Scientist: The target is an endonuclease from Candidatus Nealsonbacteria, or possibly one domain of it. The site spans several helices and neighbouring loops, and the binder is an antibody Fv, numbered sequentially along each chain.

Target sequence: MKEKLNVAREKLLGLYGIGPETADTILLYALDRPTFVIDAYTQKLVKKEKIAKNLEYNYLKQLFEENLPKDTILFQSFHTLIIVDQKGREGSMMRIV

Starting design: VH: EVQLVQSGPELKKPGASVKVSCKASGYSAKYNNINWVRQAPGQGLEWMGWIDIKTGETTYADDFKGRFVFSLDTSVSTAYLQISSLKAEDTAVYYCERDVVEDNWGQGTLVTVSS VL: DIQVTQSPSSLSASVGDRVTITCITSTDDVLDFNWYQQKPGKVPKLLISGDDDLQPGVPSRFSGSGSGTDFTLTISSLQPEDVATYYCLQFQGDKKTFGQGTKVEIK

Computed backbone of the complex, before any changes:
Amino acid sequence: MKEKLNVAREKLLGLYGIGPETADTILLYALDRPTFVIDAYTQKLVKKEKIAKNLEYNYLKQLFEENLPKDTILFQSFHTLIIVDQKGREGSMMRIV
Amino acid sequence: EVQLVQSGPELKKPGASVKVSCKASGYSAKYNNINWVRQAPGQGLEWMGWIDIKTGETTYADDFKGRFVFSLDTSVSTAYLQISSLKAEDTAVYYCERDVVEDNWGQGTLVTVSS
Amino acid sequence: DIQVTQSPSSLSASVGDRVTITCITSTDDVLDFNWYQQKPGKVPKLLISGDDDLQPGVPSRFSGSGSGTDFTLTISSLQPEDVATYYCLQFQGDKKTFGQGTKVEIK
């Protein structure tokens, strides 16, 4: 029986050296749990597209989770696409055709 | 209009503990981190971390993991910074600050650690 | 962790001079930089958040800009009331880092 997501997340956050971004990355990618990860590329997208003025980690995490279906694969895919898009805009364009 | 009122100055010996309070008045509890910021005498600002007043979730800067603990008492709208095993280098003004969007700072609490 | 280097550590300029203060980051992420002003004995005051959004009541002589890893605060015409220490704040994900500060004086 899997732990509840909030309990698993709290346990990770209790470990030395683990903050929200690292905890959510572990949960999303290593443990396949549906928690959204906010990184610098997410914040850059939100700022550039004027999605919100508040760029705090926990505010944005809630914003994305409230507006996306709660689905691990969707969260992984959406987070990855944000990274690829932002890196492409920084002059390392990935060709998509 | 939101105001952050901090507890008064503290004089402590090395090895003691201190608990600084930051009481919010007139604010909505719907959103907001309380950020803690340190400024040693004659020095710059250091971000220590934040606590989410909605969930109690905390984040600490690497240099502040261990002896520094953020907490809340929502019944009195107060955030706390507790510093254990005080060292002389902990002598500083400690600010609480709300969310970057609102630019709301407490007045600061001087903690002096002296032999 | 984010490394932020703010320069210069201090400067002295005449009234009317153009002043620039720079923060350089260890990462090439382009995130919001906040710029704060702290006058002696006062709490810090936010001047600029995000992409050069001046806060209410901040004179238009203050502006912010960034390019790659270099971010600047500019005072286009220094005034006597601008004597203060200035700090950038960069954040990335769940972490934030202040620059070391720049003390601005009138000579």

How do the two fit together?

Colleague: All structures and binding outcomes here come from computation, not from experiment. The heavy chain meets target R9, P20, K53, N54 and N58, among others. The light chain lies against target A40, Q43, K44 and K47, and reaches the stretch from L55 to Y57. Each variant is compared with the current lead, initially this design.

Scientist: Light-chain D94 rests against target P20 and Y57, close to the similarly charged E21. What does D94T do?

Colleague: Predicted binding is about unchanged, so the starting design stays. Threonine keeps both packing contacts and removes the charge conflict. Light-chain F91 gains target E56, but the heavy chain loses target P20 and light-chain Q92 loses target A40, so gains and losses may cancel.

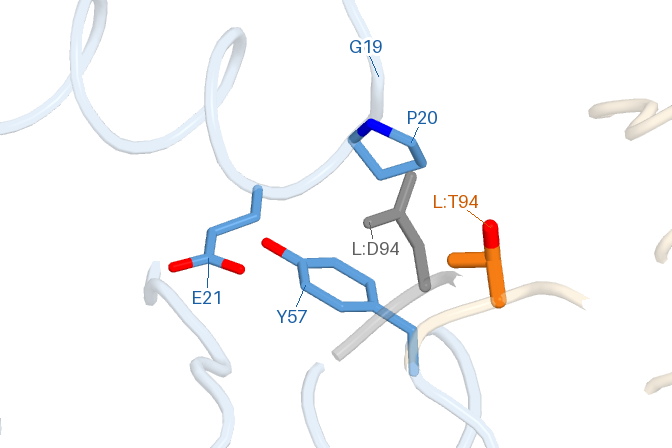
Light-chain D94T beside target P20, E21 and Y57, with the old side chain gray, the new one orange and target residues blue. These views use one predicted model apiece and draw its polar contacts as dashes; a bond that most other predictions lack is treated as absent in the text.

Scientist: Heavy-chain D52 hydrogen-bonds to target N58. What about D52N?

Colleague: That variant is expected to be a weaker binder, and it has no reliable modelled position. Asparagine is similar in size but swaps an accepting oxygen for a donor group and drops the charge, which may suit target N58 less well.

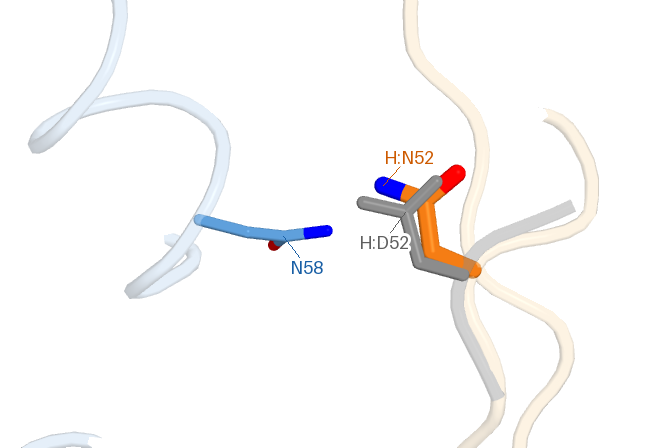
Heavy-chain D52N, overlaid on the earlier design's pose, with target N58.

Scientist: Heavy-chain D99 hydrogen-bonds to target N54 and sits near the acidic E56. How does D99K fare?

Colleague: A weaker binder is expected, with an uncertain placement. Lysine might seem a natural partner for target E56, but its long, flexible side chain may give up the existing hydrogen bond without forming a useful salt bridge.

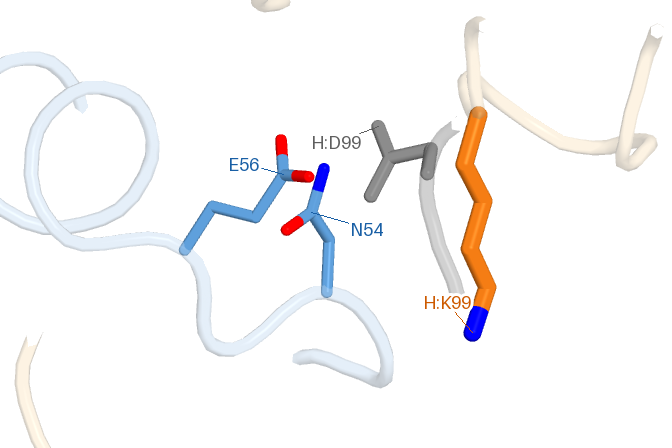
Heavy-chain D99K with target N54 and E56.

Scientist: Take heavy-chain N33D/light-chain D94S. The asparagine hydrogen-bonds to target N58, and the aspartate lies on target P20 and Y57.

Colleague: Together they are expected to make a much weaker binder, and no dependable contacts emerge. A new acid near heavy-chain D52 could disturb hydrogen bonding around target N58, though the pair does not separate the two effects.

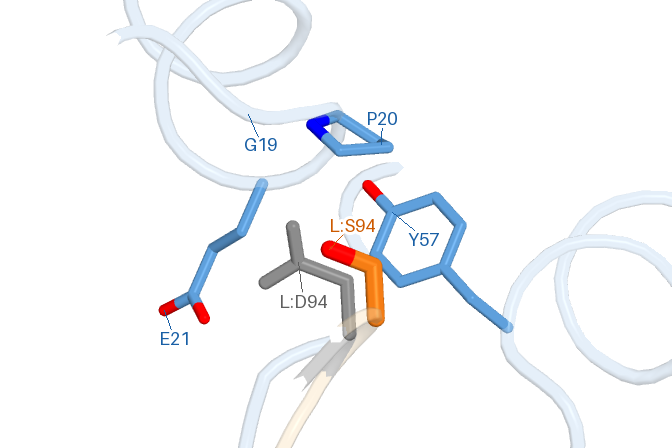
Light-chain D94S with target P20, E21 and Y57.

Scientist: Light-chain L31 leans on target Q43 and K44. What happens with L31W?

Colleague: It is expected to be a far weaker binder. The complex cannot be placed with confidence, so I can only infer that the rigid indole is too bulky against this helix.

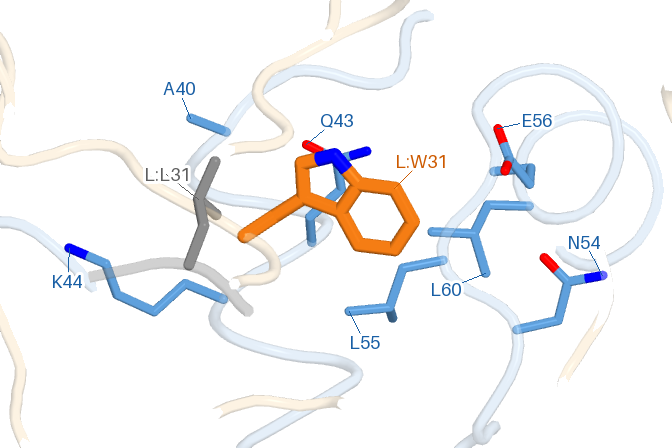
Light-chain L31W, overlaid on the earlier design's pose, near target A40, Q43, K44 and L55.

Scientist: Light-chain Q92 contacts target A40. And Q92H?

Colleague: This variant is expected to be a stronger binder and becomes the current lead. Histidine only grazes target E21, A40 and Q43. Elsewhere, light-chain D29 gains packing and a hydrogen bond with target Y41, and light-chain D53 forms a salt bridge with target K47. The benefit looks indirect, perhaps from the light chain settling differently.

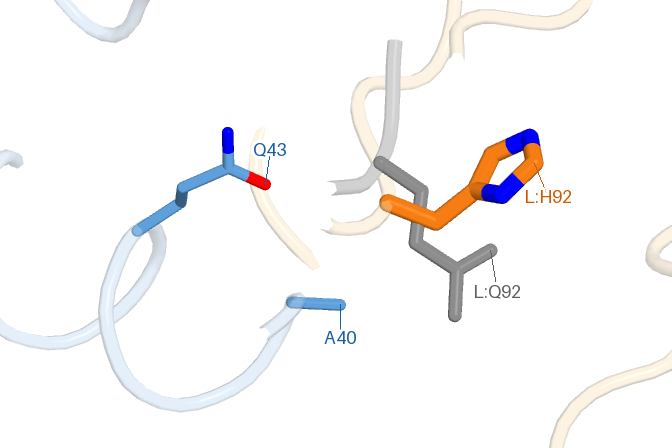
Light-chain Q92H with target A40 and Q43.

Scientist: Light-chain L31 now touches target A40, while light-chain D53 has that salt bridge. What comes of L31Q/D53N?

Colleague: Expect a much weaker binder, with no trustworthy geometry. Neutralizing the aspartate would remove its charge pairing with target K47, and glutamine puts a polar group at a nonpolar contact. Either could matter.

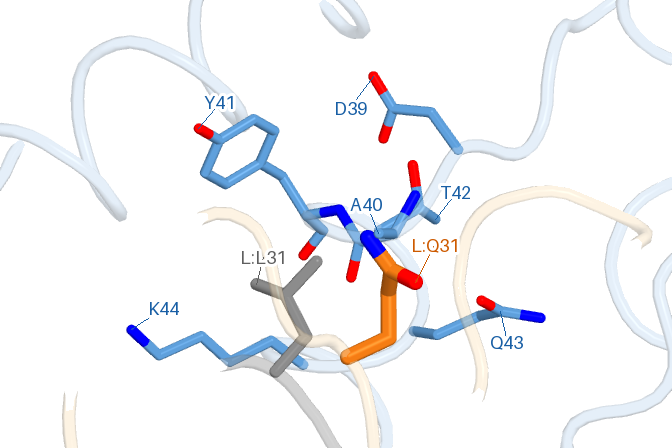
Light-chain L31Q, overlaid on the earlier design's pose, near target A40, Y41, Q43 and K44.

Scientist: Consider light-chain G50D/G93F. The first glycine just brushes target K47, and the second hydrogen-bonds through its backbone to target Q43.

Colleague: The pair is expected to be a far weaker binder, and its contacts are unresolved. Glycine allows close approach and unusual backbone angles, so a side chain at either position might crowd the interface or distort a loop.

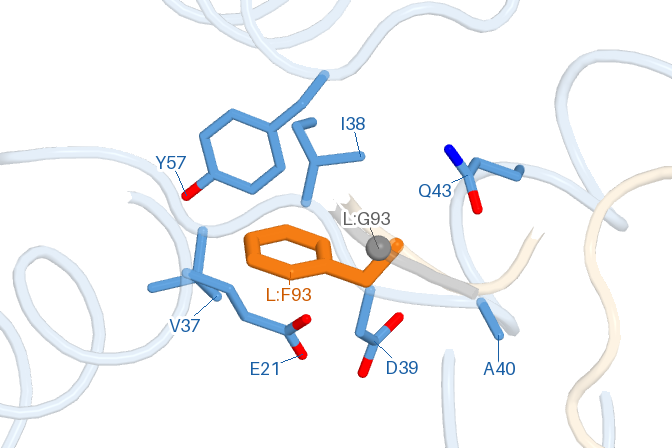
Light-chain G93F, overlaid on the earlier design's pose, near target E21, A40, Q43 and Y57.

Scientist: What about light-chain L31P/D32I? The leucine contacts target A40, and the aspartate lies against target K47 and L55.

Colleague: A stronger binder is expected, and both mutations join the current lead. The proline's backbone hydrogen-bonds to target K44, while isoleucine nestles among target Q43, K44, K47 and L55. Light-chain D29 and V30 gain packing with target A40 and Y41 respectively, and the light-chain G50 backbone bonds to target K47. Proline may steady the loop while isoleucine covers the leucine and the nonpolar stems of the lysines, but their separate shares are unknown.

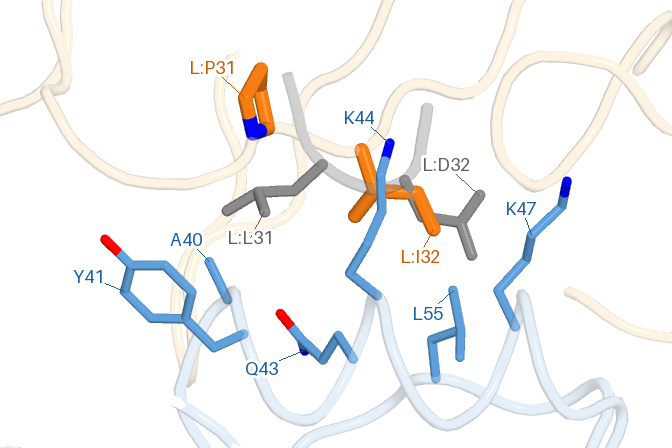
Light-chain L31P/D32I with target Q43, K44, K47 and L55.

Scientist: Light-chain I32 occupies that patch, and light-chain F91 also touches target L55. How does I32F/F91Y compare?

Colleague: It is expected to be a much weaker binder. Light-chain F32 keeps target Q43 and L55 but loses both lysines, and the tyrosine only skims target Q43, L55 and E56. The hydrogen bond from light-chain P31 to target K44 also disappears. The added bulk may keep the loop from seating closely.

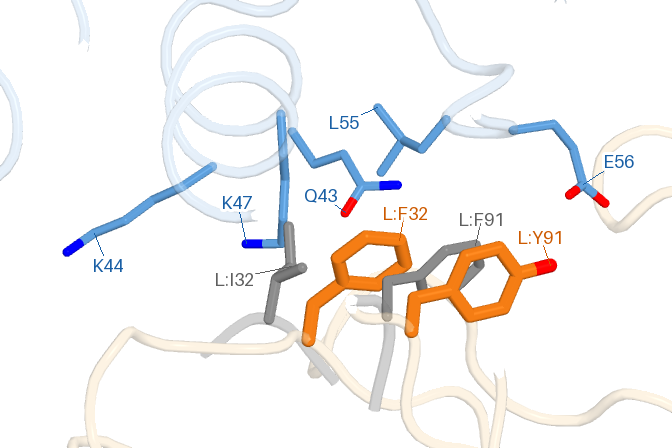
Light-chain I32F/F91Y with target Q43, K44, K47, L55 and E56.

Scientist: Heavy-chain W50 covers target P20 and N58, and light-chain G50 has its backbone bond to target K47. What does heavy-chain W50F/light-chain G50L give?

Colleague: The expectation is a far weaker binder. The smaller ring loses target P20 and hardly reaches N58. Leucine rests on target K47 and L55, but without the hydrogen bond. Heavy-chain V100 gains a backbone bond to target E56, apparently too little to offset those losses.

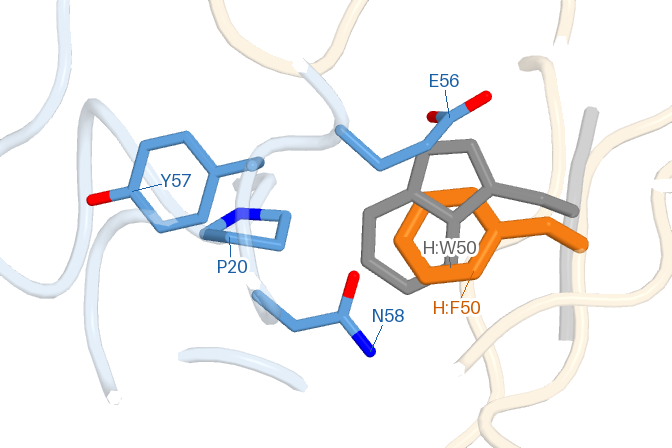
Heavy-chain W50F with target P20, E56, Y57 and N58.

Scientist: In the current lead, light-chain D94 touches target P20, E21 and Y57, and hydrogen-bonds to the E21 backbone despite their like charges. What does D94S do alone?

Colleague: On its own, it is expected to yield a weaker binder. Serine keeps target P20 and Y57 but loses E21, while heavy-chain N32 picks up target Y59 and Q62. The backbone bond may be worth more than relief from repulsion. The starting design lacks that bond, which could explain why threonine is tolerated there.

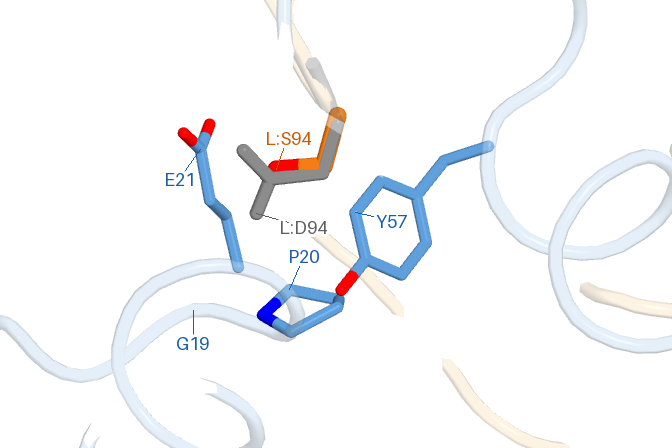
Light-chain D94S with target G19, P20, E21 and Y57.

Scientist: And heavy-chain W50Y/light-chain D29N? The tryptophan spans target P20 and N58, and the aspartate meets target A40 and Y41.

Colleague: That combination is expected to be a weaker binder. Tyrosine retains only target N58 and asparagine only target Y41, although heavy-chain N32 gains target Q62 and light-chain H92 gains target A40. Both smaller rings at heavy-chain position 50 lose target P20, hinting that tryptophan's reach helps, but neither appears alone.

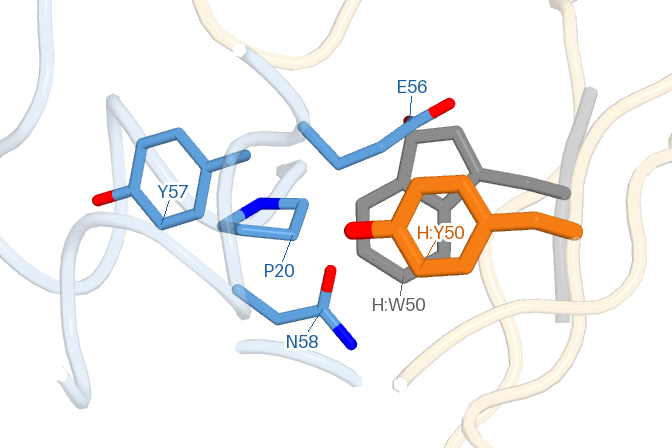
Heavy-chain W50Y with target P20, E56, Y57 and N58.

Scientist: Heavy-chain Y31 lies on target Y59 and Q62, and heavy-chain D52 still bonds to target N58. What follows from Y31H/D52P?

Colleague: A much weaker binder is expected. Histidine keeps target Y59 and hydrogen-bonds to Q62, while proline touches target N58 without a hydrogen bond. Heavy-chain N33 loses its bond to that residue too, and heavy-chain contacts with target P20 and L13 go. Disruption around target N58 is a plausible cause.

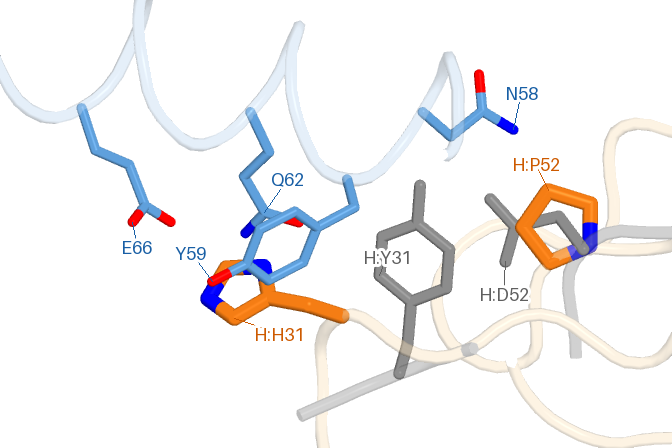
Heavy-chain Y31H/D52P with target N58, Y59, Q62 and E66.

Scientist: Heavy-chain D99 now makes only faint contact with target N54, and light-chain F91 rests on target L55. How about heavy-chain D99F/light-chain F91I?

Colleague: This is expected to be a stronger binder, and it becomes the current lead. The new phenylalanine lies against target K53 and N54, while isoleucine only grazes target Q43 and L55. Light-chain H92 takes over target A40 from light-chain D29, and light-chain D94 loses its packing with target E21. An uncharged ring may cover the target loop better than aspartate or lysine, though neither mutation can be credited alone.

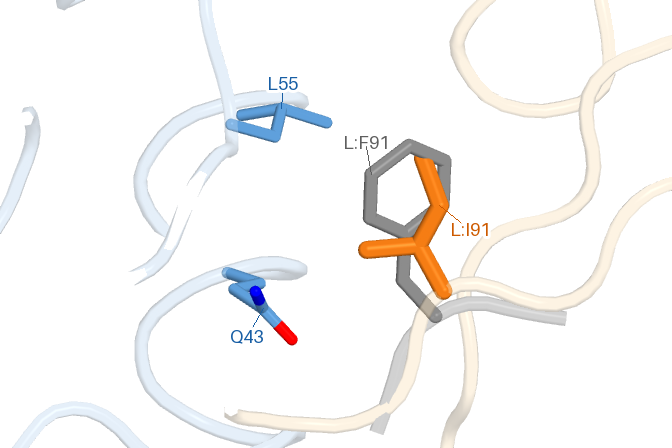
Light-chain F91I with target Q43 and L55.

Scientist: Take heavy-chain D52S/light-chain G93I. The aspartate hydrogen-bonds to target N58, and the glycine backbone to target Q43.

Colleague: The variant is expected to be a weaker binder. Both hydrogen bonds survive, isoleucine adds target E21, D39, A40 and Y57, and heavy-chain K54 gains a salt bridge with target E66. However, light-chain D29, I32 and H92 lose target Y41, K47 and A40 respectively. The isoleucine may displace its neighbours, but the contacts do not clearly explain the result.

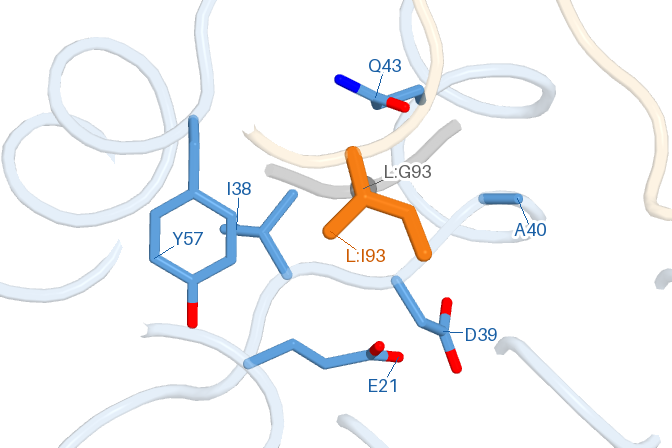
Light-chain G93I with target E21, D39, A40, Q43 and Y57.

Scientist: Which design comes out best overall?

Colleague: The one carrying heavy-chain D99F and light-chain L31P/D32I/F91I/Q92H. It is expected to be a much stronger binder than the start, and its interface is modelled with confidence.

Final design: VH: EVQLVQSGPELKKPGASVKVSCKASGYSAKYNNINWVRQAPGQGLEWMGWIDIKTGETTYADDFKGRFVFSLDTSVSTAYLQISSLKAEDTAVYYCERFVVEDNWGQGTLVTVSS VL: DIQVTQSPSSLSASVGDRVTITCITSTDDVPIFNWYQQKPGKVPKLLISGDDDLQPGVPSRFSGSGSGTDFTLTISSLQPEDVATYYCLQIHGDKKTFGQGTKVEIK

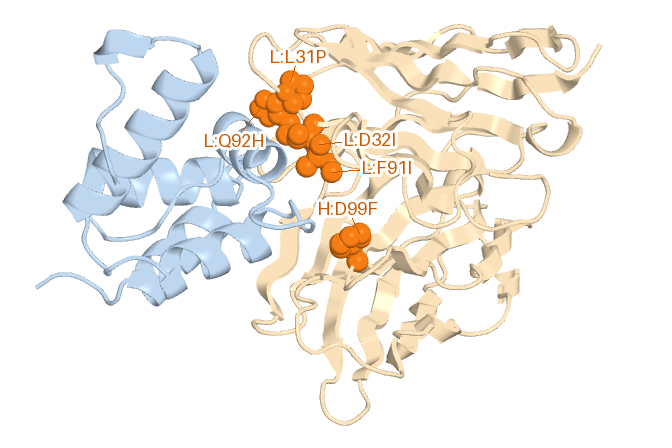
The final complex, with the target pale blue, the binder pale orange and side chains that differ from the start as orange spheres.

Scientist: So what does this target want from a binder?

Colleague: The predictions favor compact, nonpolar packing against target Q43, K44, K47 and L55, supplied by light-chain I32 beside P31. Backbone hydrogen bonds from light-chain P31 and G93 hold target K44 and Q43. Light-chain H92 seems to help indirectly, and heavy-chain F99, introduced with the smaller light-chain I91, covers target K53 and N54.

Around that packing, they favor matched polar partners. Light-chain D51 pairs with target K44, light-chain D52 and D53 with target K47, light-chain K96 with target E56, and heavy-chain E57 with target R9. Heavy-chain N33 and D52 hydrogen-bond to target N58.

They also favor keeping light-chain D94 over serine, and avoiding tryptophan at light-chain 31, asparagine at heavy-chain 52 and lysine at heavy-chain 99. Less certainly, because the evidence comes from paired mutations, they favor retaining heavy-chain W50 and light-chain G50 and G93, and avoiding extra bulk at light-chain 32 and 91.